An isoleucine on a β-strand lies at the heart of this site on the target, a CheW-like domain-containing protein from Campylobacterales. The binder is a nanobody, numbered sequentially along its chain rather than by an antibody scheme. Every structure and binding outcome described here is computed, not measured.

Target sequence: MSEYFIFKLMDENYAIELAHVKEILVHSQVIITPLFTEPKWVEGVLNLRGEVIPVVDLRVRFGATKPLFDEETVIIVIRTEEQKLIGIIVDKIELIHEITGELLTQTDEMGIGIDPHYIKGLAKISSSQMSVVLDIDTVLNIEELTTI

Starting nanobody: QVQLQESGGGLVMTGGSLRLSCAVSGRTFDIASSAWFRQAPGKEREFVSGMRLDDGSTYSADSVKDRFTISRDKTKNTVYLQMNSLKPEDTAVYYCAAARAGVSSSSALWKAYGYWGQGTQVTVSS

Backbone model:
Amino acid sequence: MSEYFIFKLMDENYAIELAHVKEILVHSQVIITPLFTEPKWVEGVLNLRGEVIPVVDLRVRFGATKPLFDEETVIIVIRTEEQKLIGIIVDKIELIHEITGELLTQTDEMGIGIDPHYIKGLAKISSSQMSVVLDIDTVLNIEELTTI
Amino acid sequence: QVQLQESGGGLVMTGGSLRLSCAVSGRTFDIASSAWFRQAPGKEREFVSGMRLDDGSTYSADSVKDRFTISRDKTKNTVYLQMNSLKPEDTAVYYCAAARAGVSSSSALWKAYGYWGQGTQVTVSS
């Protein structure tokens, strides 16, 4: 059984394994230095206690053009399989949830609006709510980011 | 599973001091942050003081940073909040919280803490 960090992107619930999450920051309390590079979902870099890490906007990665920033906007700092740190901007935190069963893996039949290659499965949060569990390394194309 | 148990609350006069304790038990090896929050009747839960457990660095809300000190006894798995120079506006239920991720100081990030105690009442009278 694994714990998941659940967050909102454009009014939908998404999740990543809590084991990947190193730190959570309030977007309004940090300074992101823009890079003005491609792809457009790469927002820039931030300095986390002396370490410069890339920051991506997951909302833009999923097709938002000019997502809003407010007091609920957070940066989730994750550690990749290669032990690198990346910050991801999301709309807000929802909760931390332990998933006790297997994830639902037949996701393409459920009309989910993102590329199925980005999805590890679906997790049931409640009797009426599901969350899309992301393969964050695939979503971010980690090899491409680490060459910047 | 992580369980948190607060103690040390009570009634105290303005200018007095209290020390709150939070005993942490269960699967504790990967707890990365501990914090104290408080909630007065009819108000939002607010951040008081927090600590990163990897390096021991601490941070506190501006309203309390010169009066309250968070600390930890690693051998007892206990987190403390020393509250000095107490004021009537400090009256609240105080909650201990823990997270498996580092969390920056903000009342808005209370949802990032996955584990909470039941709370202990602190009442500051004049």
């Amino acid at each position: 059984m694994s714990e998941y960090f659940i967050f909102k992107l454009m009014d939908e619930n998404y999740a990543i394994e809590l084991a990947h999450v190193k730190e959570i920051l309030v977007h309004s309390q940090v300074i992101i230095t823009p890079l003005f590079t491609e792809p457009k979902w790469v927002e820039g870099v931030l300095n986390l206690r002396g370490e410069v890490i890339p920051v991506v906007d997951l909302r833009v990665r999923f097709g938002a053009t000019k997502p809003l920033f407010d007091e609920e906007t957070v940066i989730i700092v994750i550690r990749t399989e290669e032990q690198k740190l990346i910050g991801i901007i999301v709309d807000k935190i929802e909760l931390i949830h332990e998933i006790t069963g297997e994830l639902l893996t037949q996701t393409d039949e459920m009309g989910i609006g993102i590329d199925p290659h980005y999805i590890k499965g679906l997790a049931k949060i409640s009797s009426s709510q599901m969350s899309v569990v992301l393969d964050i390394d695939t979503v971010l194309n980690i090899e491409e980011l680490t060459t910047i | 599973q992580v369980q948190l148990q607060e103690s040390g609350g009570g009634l105290v006069m303005t200018g007095g001091s209290l020390r709150l304790s939070c005993a942490v038990s269960g699967r504790t090896f990967d707890i990365a942050s501990s914090a104290w929050f408080r909630q007065a009747p009819g108000k939002e839960r607010e951040f008081v003081s927090g600590m990163r457990l990897d390096d021991g660095s601490t941070y506190s809300a501006d309203s309390v940073k010169d009066r309250f000190t968070i600390s930890r006894d690693k051998t007892k798995n206990t987190v403390y909040l020393q509250m000095n120079s107490l004021k009537p506006e400090d009256t609240a239920v105080y909650y201990c919280a823990a997270a498996r991720a580092g969390v920056s100081s903000s009342s808005a990030l209370w949802k990032a803490y996955g584990y909470w105690g039941q709370g202990t009442q602190v009442t500051v009278s004049s």

Initially, Gly102 and Ser104 of the binder's CDR3 loop form backbone hydrogen bonds with that isoleucine, Ile24. The binder's Arg27 and Arg100 form salt bridges with target Glu3, and its Arg52 pairs with target Glu23.

## Variant 1: S106W

Swapped into the starting design, S106W is predicted to impair binding severely. Ser106 in CDR3 only grazes target Val26 and Gln29, yet with tryptophan the binder cannot be placed reliably. The large ring may not fit, and the mutation is dropped.

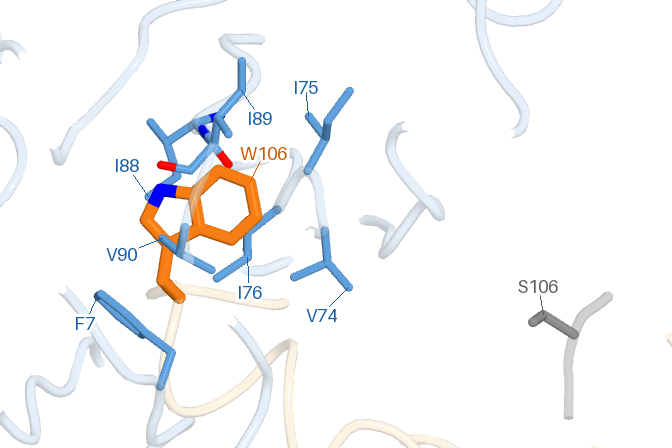
S106W laid onto the earlier pose near target Phe7, Val74 and Ile88, with the old side chain gray, the new one orange and target residues blue. Each close-up shows one of several predicted models, with close polar atoms joined by dashes; the text follows the consensus of the predictions, so the two can differ.

## Variant 2: Y115E

The predicted binding outlook for Y115E is negative. Tyr115 in CDR3 hydrogen-bonds to target Glu3, whereas glutamate sets a like charge beside it. Repulsion probably outweighs gains elsewhere, including a salt bridge from binder Lys111 to target Glu94. Tyrosine stays.

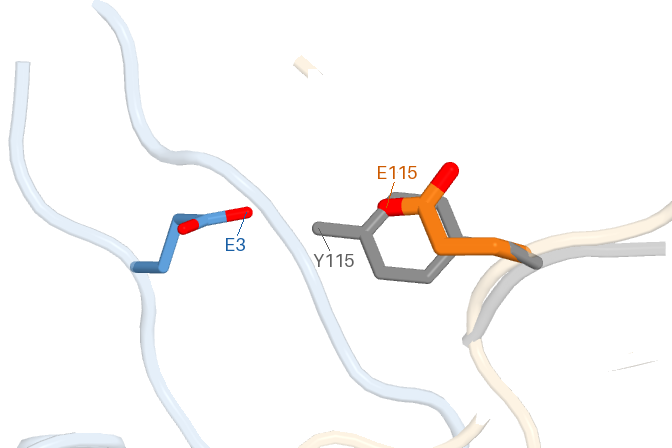
Y115E beside target Glu3.

## Variant 3: A101F

What A101F does is boost predicted binding. Ala101 in CDR3 touches only target Val21, while phenylalanine also reaches Phe5, Leu18, Lys22, Ile24 and Ile96. Filling this largely hydrophobic pocket appears to more than repay the loss of binder Tyr115's hydrogen bond. This variant becomes the running best.

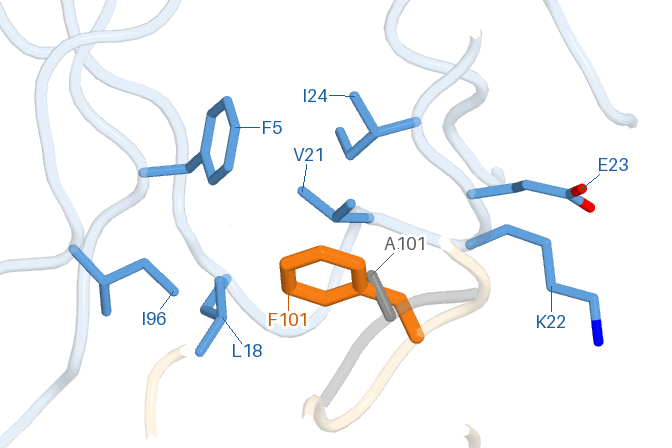
A101F among target Phe5, Leu18, Val21, Ile24 and Ile96.

## Variant 4: K111V

Compared with the running best, the binder carrying K111V shows a loss of predicted affinity. Both side chains at this CDR3 position rest against target Ile93, so the contacts do not explain the loss. Lysine, whose charge may suit nearby target Glu94, is retained.

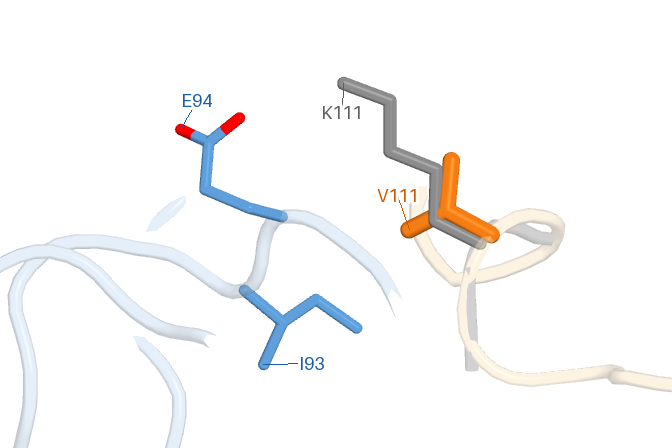
K111V beside target Ile93 and Glu94.

## Variant 5: R100Q/S105N/S106G/L109F

Carrying R100Q/S105N/S106G/L109F, the binder is impaired in modelled binding. Its Gln100 reduces the salt bridge with target Glu3 to a hydrogen bond, Asn105 loses a backbone hydrogen bond to target Gln29, and Gly106 makes no lasting contact. Position 109 leaves target Ile24 and Val26 for Glu72, Val74 and Ile93. No single one of these CDR3 mutations can be blamed, and none is kept.

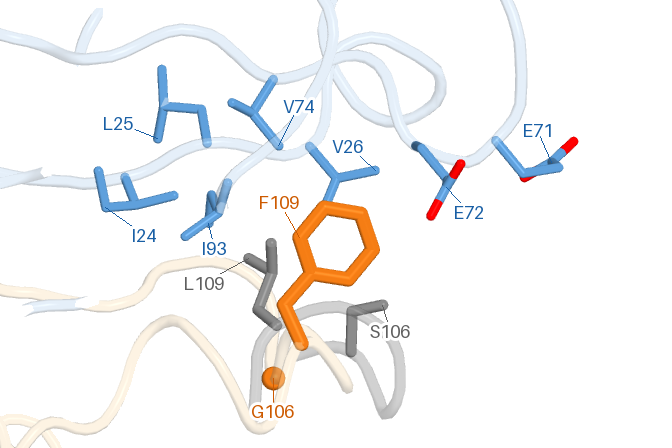
L109F and S106G with target Ile24, Val26, Glu72, Val74 and Ile93.

## Variant 6: K111E

Under K111E, predicted binding is worse. Glutamate keeps the contact with target Ile93 and adds Glu94 and Leu95, while binder Asp55 gains a salt bridge to target Arg49. Placing one acid beside another may cost more than these contacts return, so lysine remains.

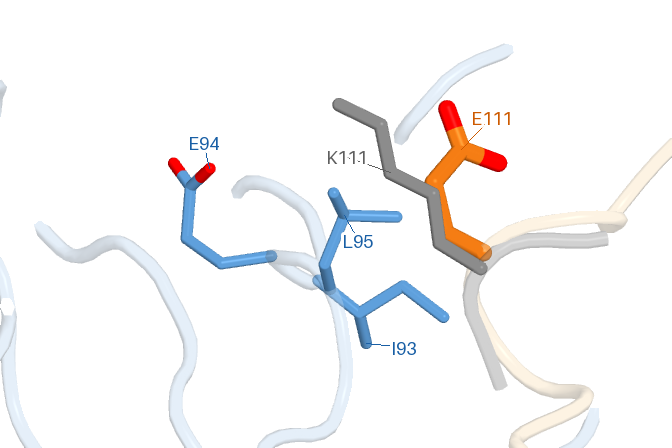
K111E against target Ile93, Glu94 and Leu95.

## Variant 7: L109I

Introduced into the running best, L109I impairs computed binding. Leucine lies against target Ile24 and Val26, whereas isoleucine exchanges Ile24 for Ile93, and neighbouring hydrogen bonds rearrange. Branching closer to the backbone probably fits this surface less well. Leucine is kept.

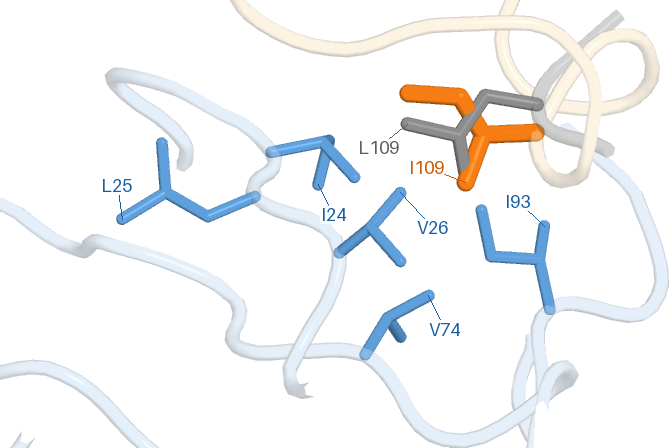
L109I near target Ile24, Val26 and Ile93.

## Variant 8: K111Q

For K111Q, the computed binding outlook is negative. Glutamine touches target Leu95 as well as Ile93, but binder Ser105 loses its backbone hydrogen bond to target Gln29. Hydrophobic, acidic and neutral polar replacements all fall short, suggesting that the positive charge matters. Lysine again stays.

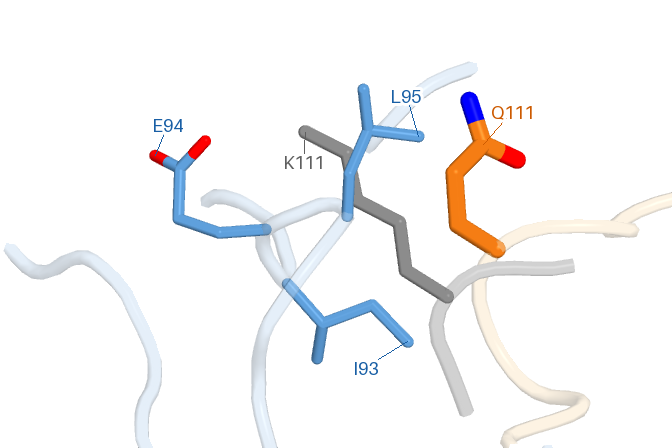
K111Q alongside target Ile93, Glu94 and Leu95.

## Variant 9: S104Q

The effect of S104Q is to strengthen predicted binding. Glutamine preserves the backbone pairing with target Ile24 but gives up serine's side-chain hydrogen bond to it, instead lying against Leu25 and bonding to the backbone of Val26. Its longer reach along the target strand plausibly explains the gain, despite binder Ser105 losing its bond to target Gln29. The mutation is carried forward.

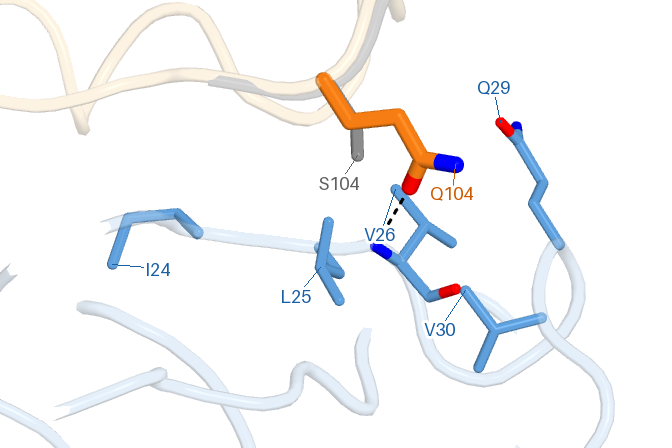
S104Q along target Ile24, Leu25 and Val26.

## Variant 10: L109M

Relative to the running best, the binder with L109M loses predicted affinity. Methionine retains leucine's contacts with target Ile24 and Val26 and adds Val74 and Ile93, so the contacts offer no explanation. Ordering a more flexible side chain may be costly. The mutation is discarded.

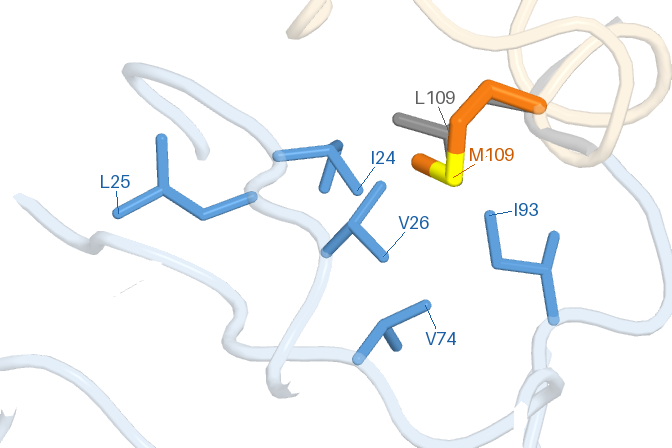
L109M among target Ile24, Val26, Val74 and Ile93.

## Variant 11: R100Q/F101T/G102D/K111E

With R100Q/F101T/G102D/K111E, the binder is greatly impaired in modelled binding. Its Thr101 keeps only Val21 of the target pocket, Gln100 trades the salt bridge with target Glu3 for a hydrogen bond, and Glu111 still touches target Ile93. Binder Asp102 gains salt bridges to target Lys22 and Arg49 but sits near the like-charged Glu23, which loses its pairing with binder Arg52. Emptying the pocket probably contributes, although the effects are inseparable. The set is rejected.

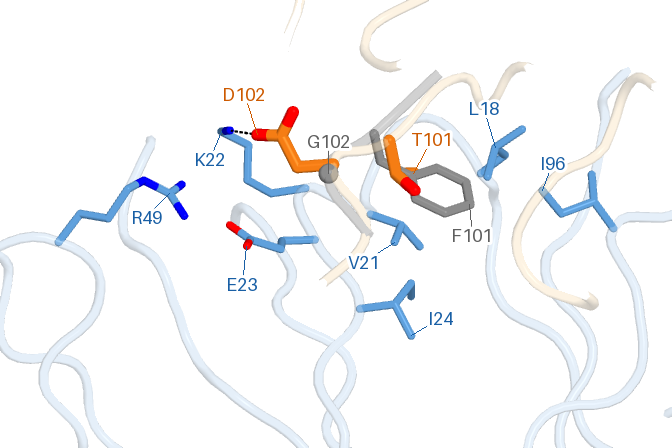
F101T and G102D with target Val21, Lys22, Glu23 and Arg49.

## Variant 12: L109A

Under L109A, computed binding is worse. Alanine merely brushes target Val26 and Ile93, and binder Ala112 takes up contact with target Ile24. A methyl group seems too small to cover this hydrophobic patch, and leucine stays.

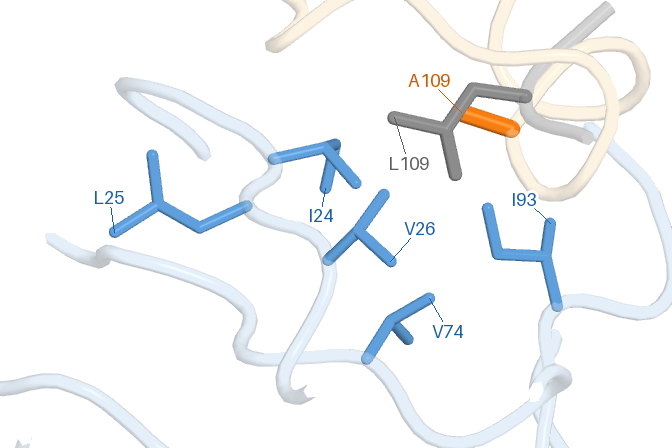
L109A facing target Ile24, Val26 and Ile93.

## Variant 13: R52N/G102K/V103M/S105Q

Swapped into the running best, R52N/G102K/V103M/S105Q sharply impairs predicted binding. Asn52 in CDR2 loses arginine's salt bridge to target Glu23 and makes no stable contact. Binder Lys102 keeps the backbone pairing and lies against target Glu23, close to the like-charged Arg49. The binder's Met103 settles on target Ile24, while its Gln105 only skims target Gln29. The cause cannot be isolated, and the running best is unchanged.

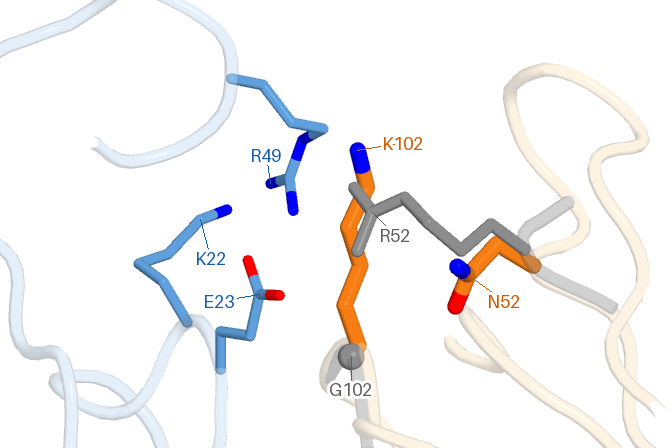
G102K and R52N near target Lys22, Glu23 and Arg49.

## Variant 14: Q104E

The predicted outlook for Q104E is strongly negative. Glutamate preserves the contacts with target Ile24, Leu25 and Val26 and adds Gln29, so contacts alone do not account for the drop. Partly burying a charge without a counter-charge is a plausible cause. Glutamine is retained.

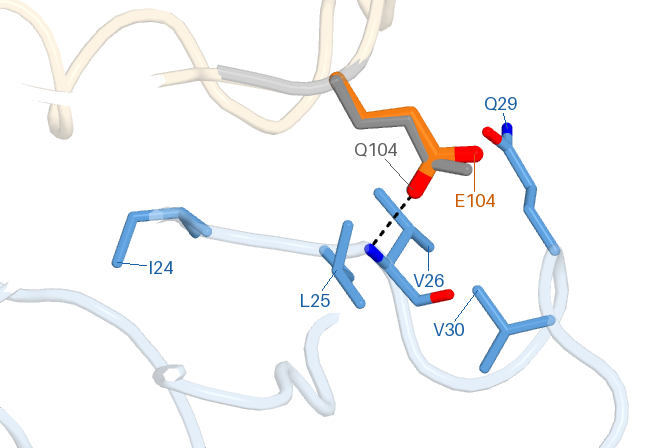
Q104E beside target Ile24, Leu25, Val26 and Gln29.

## Variant 15: R52Y/R100Q/G102K/A108K

What R52Y/R100Q/G102K/A108K does is improve predicted binding. Binder Tyr52 gives up the salt bridge with target Glu23 but also removes a positive charge near target Arg49. Binder Lys102 lies against Glu23, itself near Arg49, and Gln100 hydrogen-bonds to target Glu3. In CDR3, Lys108 reaches target Glu71, where alanine had no lasting contact, and Ala112 meets target Ile24.

Lysines beside acidic residues may help, but no mutation can be credited alone. G102K and R100Q also occur in poorer variants, so context probably matters. The whole set enters the running best.

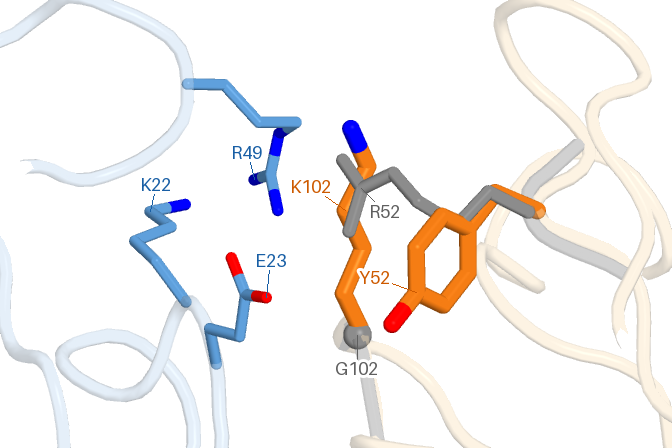
G102K and R52Y near target Lys22, Glu23 and Arg49.

## Variant 16: V103S/S105R/L109A/K111F

Compared with the running best, the binder carrying V103S/S105R/L109A/K111F shows a large loss of predicted affinity. Beforehand, its Leu109 covers target Ile24, Leu25 and Val26, while the other mutated positions touch the target only lightly. No reliable complex emerges afterwards, so new contacts cannot be read. The loss is consistent with earlier replacements of binder Leu109 and Lys111, and the set is dropped.

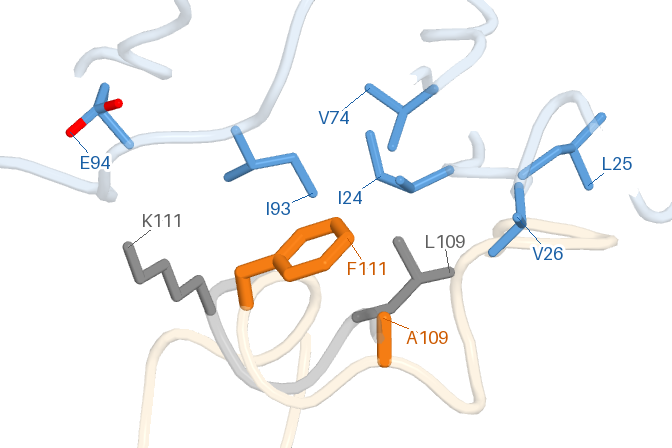
K111F and L109A laid onto the earlier pose near target Ile24, Val26, Ile93 and Glu94.

## The resulting design

The best design overall is variant 15, which carries R52Y/R100Q/A101F/G102K/S104Q/A108K and is predicted to bind far better than the start.

Final sequence: QVQLQESGGGLVMTGGSLRLSCAVSGRTFDIASSAWFRQAPGKEREFVSGMYLDDGSTYSADSVKDRFTISRDKTKNTVYLQMNSLKPEDTAVYYCAAAQFKVQSSSKLWKAYGYWGQGTQVTVSS

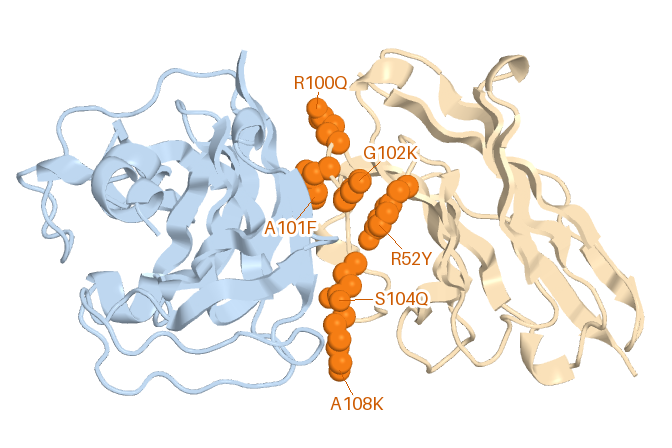
The final complex, with the target pale blue, the binder pale orange and side chains that differ from the start as orange spheres.

The predictions favor a CDR3 whose backbone at positions 102 and 104 pairs with the target strand around Lys22 and Ile24. They favor phenylalanine at binder position 101 to fill the hydrophobic pocket, neutral glutamine at 104 to reach the backbone of target Val26, and leucine at 109 over smaller, β-branched or more flexible alternatives. At the rim, they prefer binder Lys111 near target Glu94 and binder Tyr115 near target Glu3, while the binder's Tyr52, Gln100, Lys102 and Lys108 are supported only as a group. They argue against tryptophan at binder position 106 and against glutamate at 104, 111 or 115.